# Antibody Fv substitutions against a DUF7210 domain-containing protein

The target was a DUF7210 domain-containing protein from Fusobacteriaceae, or possibly one domain of it.

Target sequence: MKKCKVKITAIEYKGKIYKPGEIIQLDDKDAEDLIKSDFVTEIKSQFQEEKTPEELAFEKRRKELDDLNISELKEIAEDMDLELKVTRKAEIIEVIIEAEDEL

Starting Fv: VH: QVQLVQSGAEVKKPGSSVKVSCKASGYTFENYYFEWVRQAPGQGLEWMGIIDPSGVLKDYNQRFKGRVTITADESTSTAYMELSSLRSEDTAVYYCARSLLDGGGYFDLWGQGTLVTVSS VL: DIVMTQTPLSLSVTPGQPASISCRSSQSLLHSFGKTYLHWYLQKPGQSPQLLIYEVSNRFSGVPDRFSGSGSGTDFTLKISRVEAEDVGVYYCMQTRSSPVTFGQGTKLEIK

This is the structural model for those sequences.
Amino acid sequence: MKKCKVKITAIEYKGKIYKPGEIIQLDDKDAEDLIKSDFVTEIKSQFQEEKTPEELAFEKRRKELDDLNISELKEIAEDMDLELKVTRKAEIIEVIIEAEDEL
Amino acid sequence: QVQLVQSGAEVKKPGSSVKVSCKASGYTFENYYFEWVRQAPGQGLEWMGIIDPSGVLKDYNQRFKGRVTITADESTSTAYMELSSLRSEDTAVYYCARSLLDGGGYFDLWGQGTLVTVSS
Amino acid sequence: DIVMTQTPLSLSVTPGQPASISCRSSQSLLHSFGKTYLHWYLQKPGQSPQLLIYEVSNRFSGVPDRFSGSGSGTDFTLKISRVEAEDVGVYYCMQTRSSPVTFGQGTKLEIK
């Protein structure tokens, strides 16, 4: 069973009519079909979104670094005496974060 | 006009090497990486590696185990990809592409492709 | 390596009808708040791939607004609201979150 939200078109399912915006419980196969046809959107559990303070700090630091351009990121790495062996911005950010965590 | 122009098709024997060129024009060369991707006949896309425009920073797909060498010549705005110890399964179209240095790594421009055929 | 899985691998669509292509990654493609490194390409017959959507939902310059992208984490969708004859080709999702760059297997779109 999957929870879904009815999009624009009302749906009749197992003898009940569900209007746009209503929540409907669908068998897995029916949910797959209706999601594929764009009649409903799946409501996924947010339970896995509980994050430790450490995880939140890393996310905040990644966002701070991502707001910089690559020249600024290279300066941070140079100030830390890091030898960059990666090429992309996302990879450079991870190298910086790992080095900062070891300090 | 903004373009990436690759060298022409090649027919190679197993065990040899091929070097494909990719010349950039019409844009600020220093703002983009060069990326290399290949596509075997009827198959999907396979990333090979990346180089920055100065030729200093590089990364390779490890599945090629050091058979790939990527270089860049800033003075001619040209990147090169060399694949050594060629095998029949290396028969593919080889593409160069660019990605913005200060971007998310997406390829916004592709060369026309270079067919490399490896046959005995 | 991050594995990218597309479904369906092939679809045949009547002109004017919508199409939807799913892409799932083996790991989260989220790097920071609002930055998820998932991109979509179209390879028309006999051509090089061309960029459609970058970073999940940003339409590249010149791409018609009938193309849209959505998703987060590991689940992504490309939608074409009204398929046209020129949309024929193979669609690929691509991730740049982690090296090596990896692509989905491709979804071939045909007109029926």

The site comprised a target loop (Leu84, Val86, Thr87 and Arg88) and nearby helical residues (Arg62, Ile70, Lys74, Lys89 to Ile92, and Glu94). Numbering is sequential along each chain and follows no antibody scheme.

Nothing was measured: structures were predicted, and each effect came from comparing computed interfaces. Each variant was built on and judged against the reference, the best design up to that point.

## Heavy-chain p.Leu101Thr

Against this target, p.Leu101Thr in CDR-H3 was a probable large improvement. Leucine had only grazed target Ile70, whereas threonine packed against it. The pose shifted, heavy-chain Tyr33 gained contacts with target Arg88 and the Lys89 backbone, and heavy-chain Ser54 hydrogen-bonded to target Lys74. The shorter side chain may have allowed closer seating. This variant became the reference.

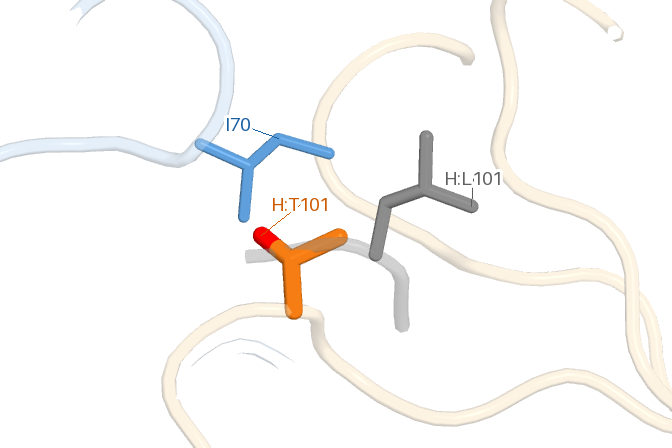
Heavy-chain p.Leu101Thr is shown with the old side chain gray, the new one orange and target Ile70 blue. The close-ups each come from a single predicted structure, whose polar contacts are dashed; the text counts only contacts that most of the models share.

## Heavy-chain p.Gly105Glu

With p.Gly105Glu in CDR-H3, predicted binding deteriorated versus the reference. In a shifted pose, glutamate lay against target Arg88, which glycine had hardly reached, but formed no salt bridge. The contacts did not explain the decline, and glycine stayed.

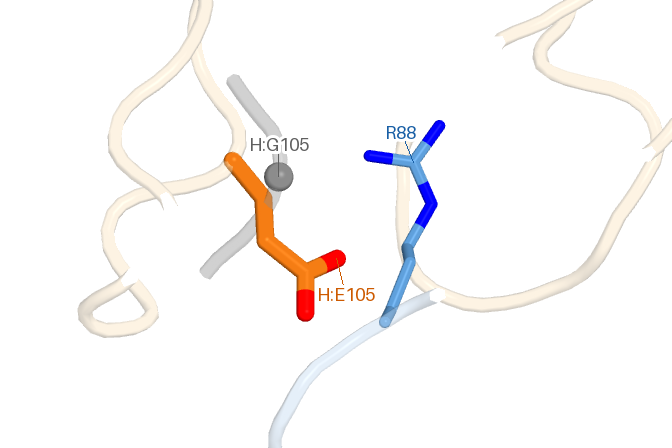
Heavy-chain p.Gly105Glu is shown beside target Arg88.

## Light-chain p.Ser99Asp

The CDR-L3 substitution p.Ser99Asp amounted to a predicted upgrade to binding. Serine had brushed target Glu91, while aspartate packed against target Arg88 and formed a salt bridge with it. This charge pairing apparently outweighed a lost hydrogen bond between light-chain Ser32 and target Glu94. The substitution was carried forward.

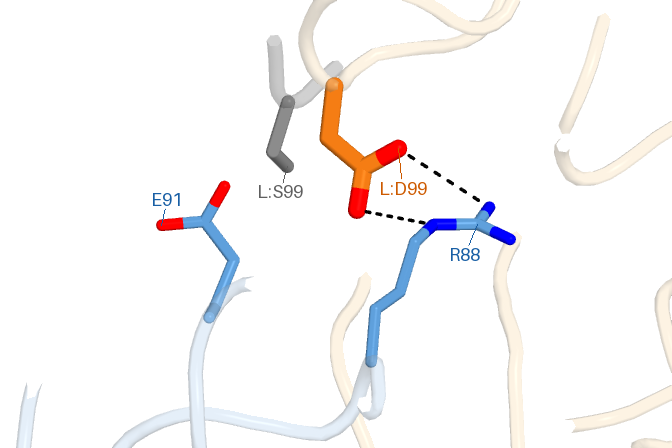
Light-chain p.Ser99Asp is shown with target Arg88 and Glu91.

## Light-chain p.His31Tyr

In CDR-L1, p.His31Tyr was a probable wash. Histidine had skimmed target Ala90, and tyrosine merely skimmed Ala90 and Glu94, so the larger ring seemed to add little. The reference was unchanged.

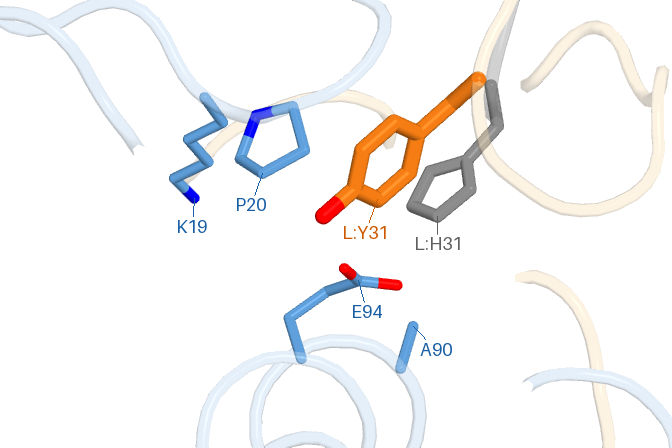
Light-chain p.His31Tyr is shown near target Ala90 and Glu94, with the old binder overlaid on the new pose.

## Heavy-chain p.Thr101Lys

With p.Thr101Lys, modelled binding deteriorated sharply. Threonine had rested against target Ile70, but the lysine variant could not be placed reliably, leaving its contacts unknown. A long, positive side chain plausibly suited neither that hydrophobic residue nor the site's lysines. Threonine stayed.

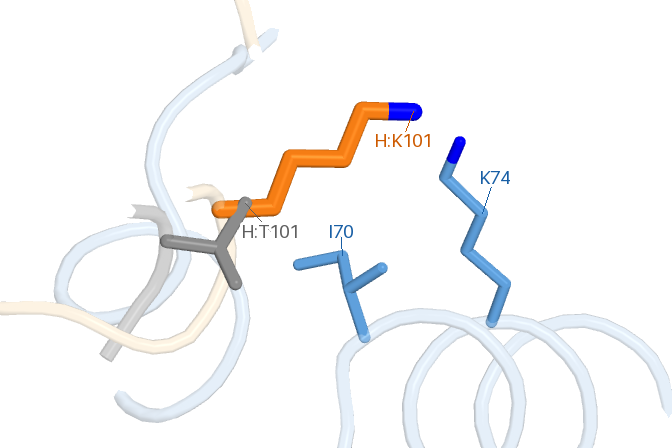
Heavy-chain p.Thr101Lys is shown with target Ile70 and Lys74.

## Heavy-chain p.Gly105Tyr

The substitution p.Gly105Tyr was neutral for predicted binding. Tyrosine turned glycine's faint contact with target Arg88 into packing and hydrogen-bonded to the target Ala90 backbone. However, the pose moved and heavy-chain Asp102 approached target Asp66, where repulsion may have cancelled the gains. Glycine was retained.

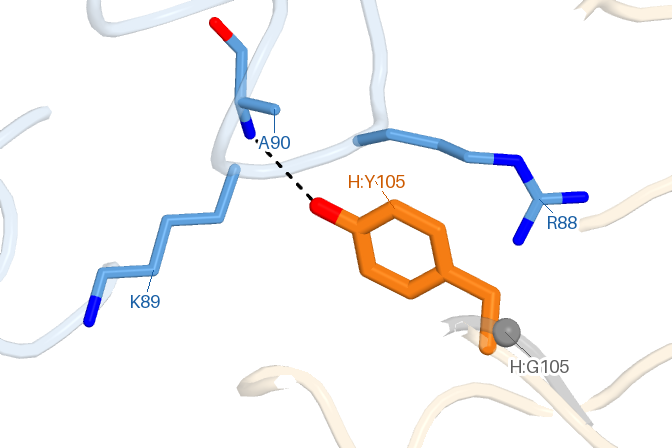
Heavy-chain p.Gly105Tyr is overlaid on the new pose with target Arg88, Lys89 and Ala90.

## Heavy-chain p.Tyr33Leu

In CDR-H1, p.Tyr33Leu was a probable large impairment. Tyrosine had packed against target Thr87 and Arg88 and hydrogen-bonded to the backbone of Thr87 and Lys89. Leucine, lacking both ring and hydroxyl, kept only the Thr87 packing. The pose shifted, and heavy-chain Ile50, Ser54 and Leu57 lost contacts, although light-chain His31 settled against target Ala90. Tyrosine, apparently an anchor for its surroundings, was kept.

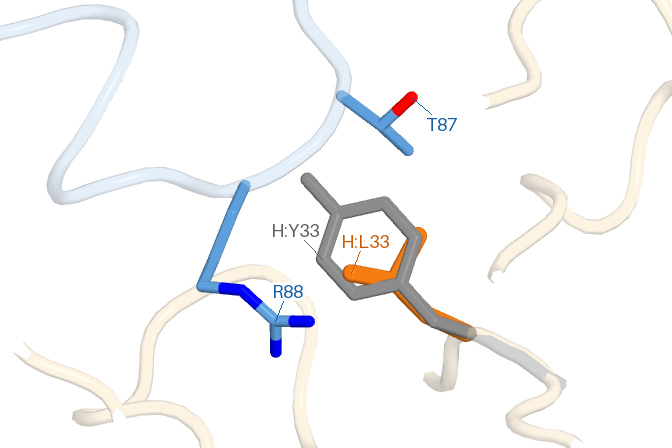
Heavy-chain p.Tyr33Leu is overlaid on the new pose with target Thr87 and Arg88.

## Heavy-chain p.Leu57Phe

With p.Leu57Phe in CDR-H2, computed binding fell below the reference. Both side chains packed against target Lys74, Leu84 and Thr87, but heavy-chain Ser54 lost its hydrogen bond to that lysine, perhaps disturbed by the rigid ring. Leucine stayed.

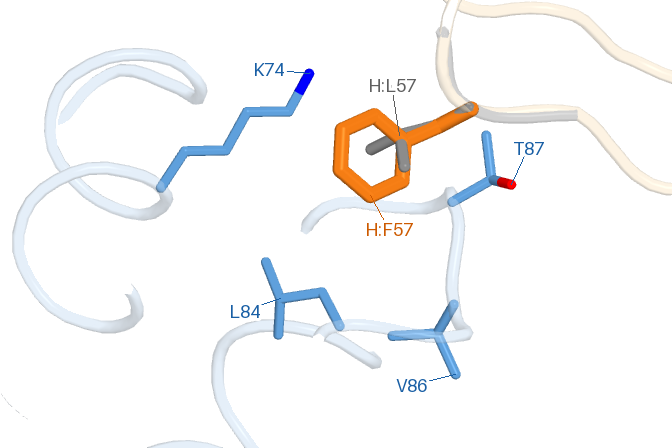
Heavy-chain p.Leu57Phe is overlaid on the new pose with target Lys74, Leu84, Val86 and Thr87.

## Heavy-chain p.Thr101Phe

The substitution p.Thr101Phe counted as a downgrade to predicted binding. Phenylalanine reached beyond threonine's partner, target Ile70, to Asn69, Leu73 and Lys89. Yet the pose changed and heavy-chain Tyr33 lost its packing against target Arg88, suggesting that the bulk displaced a more useful contact. The variant was set aside.

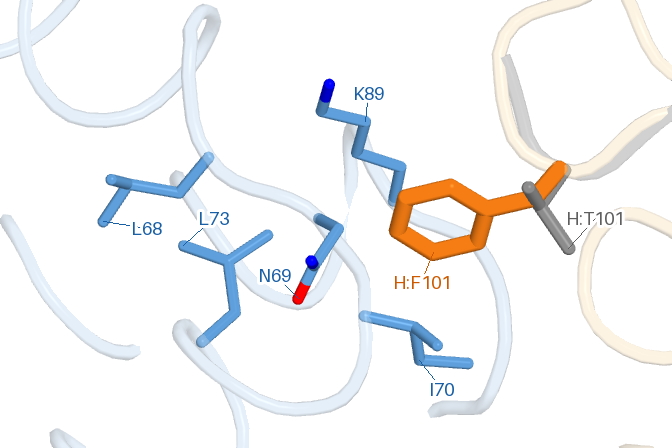
Heavy-chain p.Thr101Phe is overlaid on the new pose with target Asn69, Ile70, Leu73 and Lys89.

## Heavy-chain p.Thr101Trp

At the same position, p.Thr101Trp was a probable impairment. Tryptophan covered target Leu68, Asn69 and Lys89 as well as Ile70. Again the pose moved and heavy-chain Tyr33 came away from target Arg88, supporting a preference for something compact here. Threonine was retained.

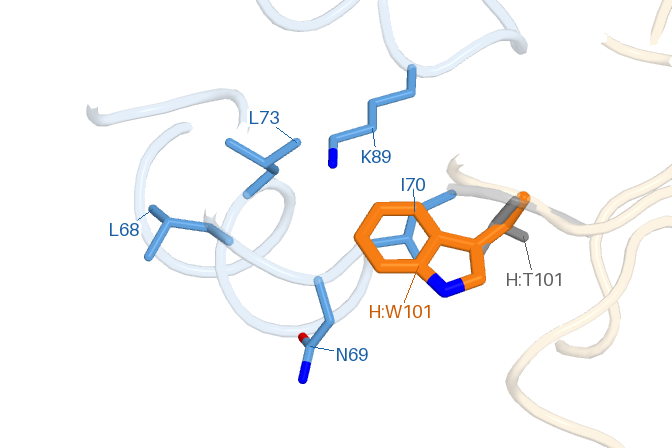
Heavy-chain p.Thr101Trp is overlaid on the new pose with target Leu68, Asn69, Ile70 and Lys89.

## Light-chain p.His31Asp

With p.His31Asp, predicted binding held steady. Aspartate made no lasting contact, but histidine's glancing touch on target Ala90 had probably contributed little. Heavy-chain Asp59 came near the like-charged target Glu91 without evident cost. Histidine stayed.

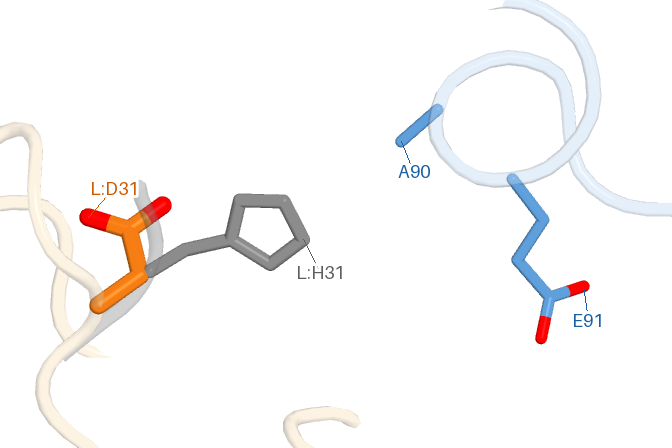
Light-chain p.His31Asp is shown with target Ala90 and Glu91.

## Light-chain p.Phe33Asn

The CDR-L1 substitution p.Phe33Asn was an upgrade to modelled binding. Phenylalanine had packed against target Arg62 and Ile93, whereas asparagine only brushed Arg62 and Ala90. Nearby, light-chain His31 now hydrogen-bonded to target Glu91 and lay against target Glu94, to which light-chain Ser32 regained its hydrogen bond. The smaller, polar residue may have let its neighbours reach these glutamates. This variant became the reference.

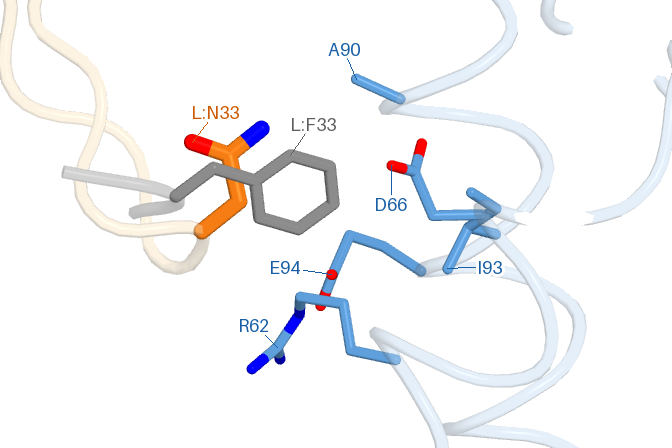
Light-chain p.Phe33Asn is shown with target Arg62, Ala90, Ile93 and Glu94.

## Heavy-chain p.Leu57Trp

In CDR-H2, p.Leu57Trp was a probable large impairment. Tryptophan kept leucine's contacts with target Lys74 and Leu84 but not Thr87. Heavy-chain Tyr33 and Ile50 also stopped packing against that threonine, and the tyrosine lost its hydrogen bond to the target Lys89 backbone. The bulky indole seemingly loosened the hold on the loop, and leucine stayed.

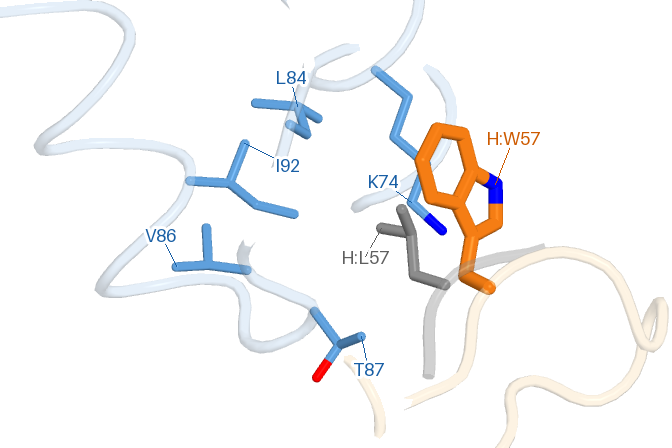
Heavy-chain p.Leu57Trp is shown with target Lys74, Leu84 and Thr87.

## Heavy-chain p.Leu57Phe with light-chain Asn33 in place

When p.Leu57Phe was repeated on the updated reference, predicted binding deteriorated again. The ring added target Ile92 to leucine's contacts, but the hydrogen bond from heavy-chain Ser54 to target Lys74 disappeared as before. The extra packing apparently did not compensate, and the reference stood.

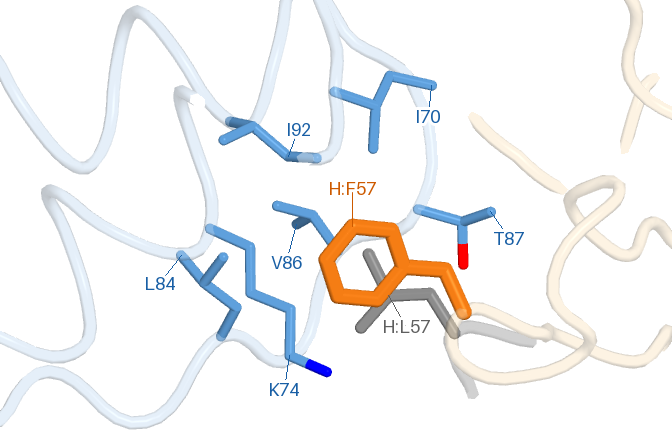
Heavy-chain p.Leu57Phe is shown with target Lys74, Leu84, Thr87 and Ile92.

## Light-chain p.Asn33Glu

The substitution p.Asn33Glu represented a computed downgrade to binding. Of asparagine's faint contacts with target Arg62 and Ala90, only the latter survived. The pose shifted, and light-chain His31 and Ser32 lost their hold on target Glu91 and Glu94, possibly because added negative charge was unwelcome near these acids. Asparagine was kept.

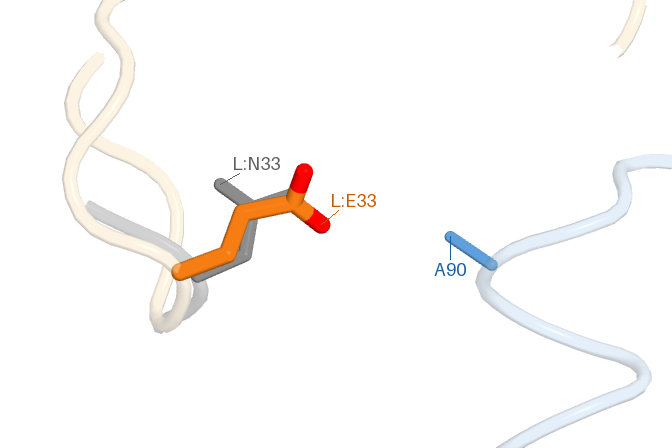
Light-chain p.Asn33Glu is overlaid on the new pose with target Ala90.

## Light-chain p.Asp99Glu

In CDR-L3, p.Asp99Glu was a probable wash. Glutamate preserved the salt bridge to target Arg88, and heavy-chain Asp59 gained a hydrogen bond to target Thr87. Charge seemed to matter more than length here. Aspartate stayed.

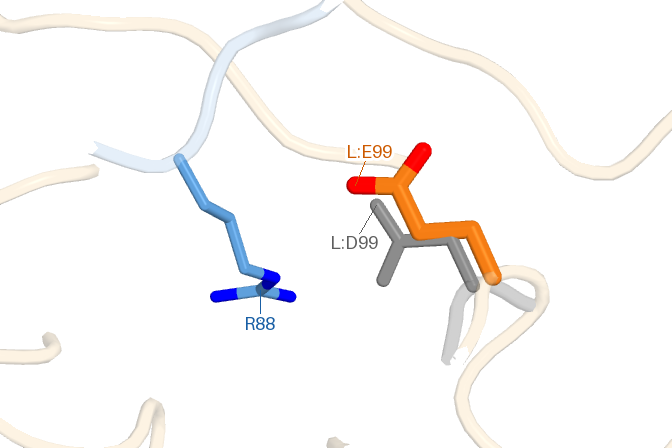
Light-chain p.Asp99Glu is shown beside target Arg88.

## Heavy-chain p.Leu57Arg

With p.Leu57Arg, expected binding declined versus the reference. Arginine gave up leucine's packing against target Lys74 and Leu84 to lie along Lys85, Val86 and Thr87, hydrogen-bonding to Thr87 and the Lys85 backbone. Heavy-chain Asp59 gained a hydrogen bond to target Thr87, but heavy-chain Ser54 and Lys58 lost their hydrogen bonds, and heavy-chain Thr101 left target Ile70. The long, charged side chain apparently unsettled the surrounding fit and was not adopted.

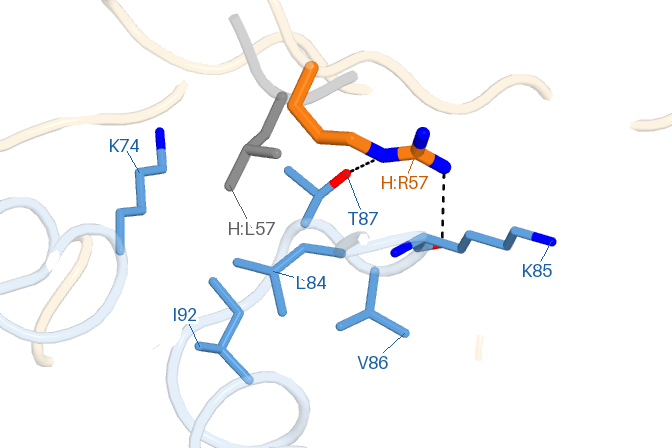
Heavy-chain p.Leu57Arg is shown with target Lys74, Leu84, Lys85, Val86 and Thr87.

## The resulting design

The best design combined heavy-chain p.Leu101Thr with light-chain p.Ser99Asp and p.Phe33Asn. It ranked far above the start in predicted binding, and its interface was modelled with moderate confidence.

Final Fv: VH: QVQLVQSGAEVKKPGSSVKVSCKASGYTFENYYFEWVRQAPGQGLEWMGIIDPSGVLKDYNQRFKGRVTITADESTSTAYMELSSLRSEDTAVYYCARSLTDGGGYFDLWGQGTLVTVSS VL: DIVMTQTPLSLSVTPGQPASISCRSSQSLLHSNGKTYLHWYLQKPGQSPQLLIYEVSNRFSGVPDRFSGSGSGTDFTLKISRVEAEDVGVYYCMQTRSDPVTFGQGTKLEIK

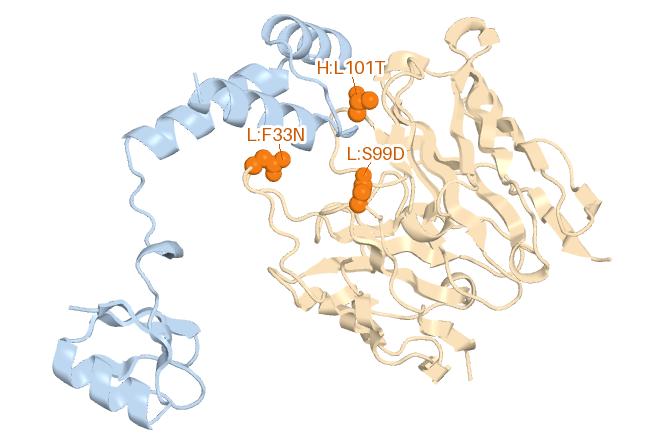
The final complex is shown with the target pale blue, the binder pale orange and side chains that differ from the start as orange spheres.

## What the predictions favored

The modelled interface centred on target Thr87 and Arg88. Heavy-chain Tyr33 supplied aromatic packing and hydrogen bonds to the target backbone, supported by hydrophobic heavy-chain Ile50. Heavy-chain Glu35 and an acid at light-chain position 99, either aspartate or glutamate, paired with the arginine. Further salt bridges joined heavy-chain Asp52 to target Lys74, heavy-chain Asp102 to target Lys89, and light-chain Arg97 to target Glu91, though these positions were never varied.

Around that core, the predictions favored compact threonine at heavy-chain 101, medium-sized aliphatic leucine at heavy-chain 57, and small, neutral asparagine at light-chain 33. Light-chain 31 tolerated substitution, but was tested only before it engaged the target's glutamates.

The predictions disfavored leucine in place of heavy-chain Tyr33, aromatic or long positive side chains at heavy-chain 57 and 101, and glutamate at heavy-chain 105 or light-chain 33. Overall, they tended to favor side chains that preserved their neighbours' contacts over those that simply touched more of the target.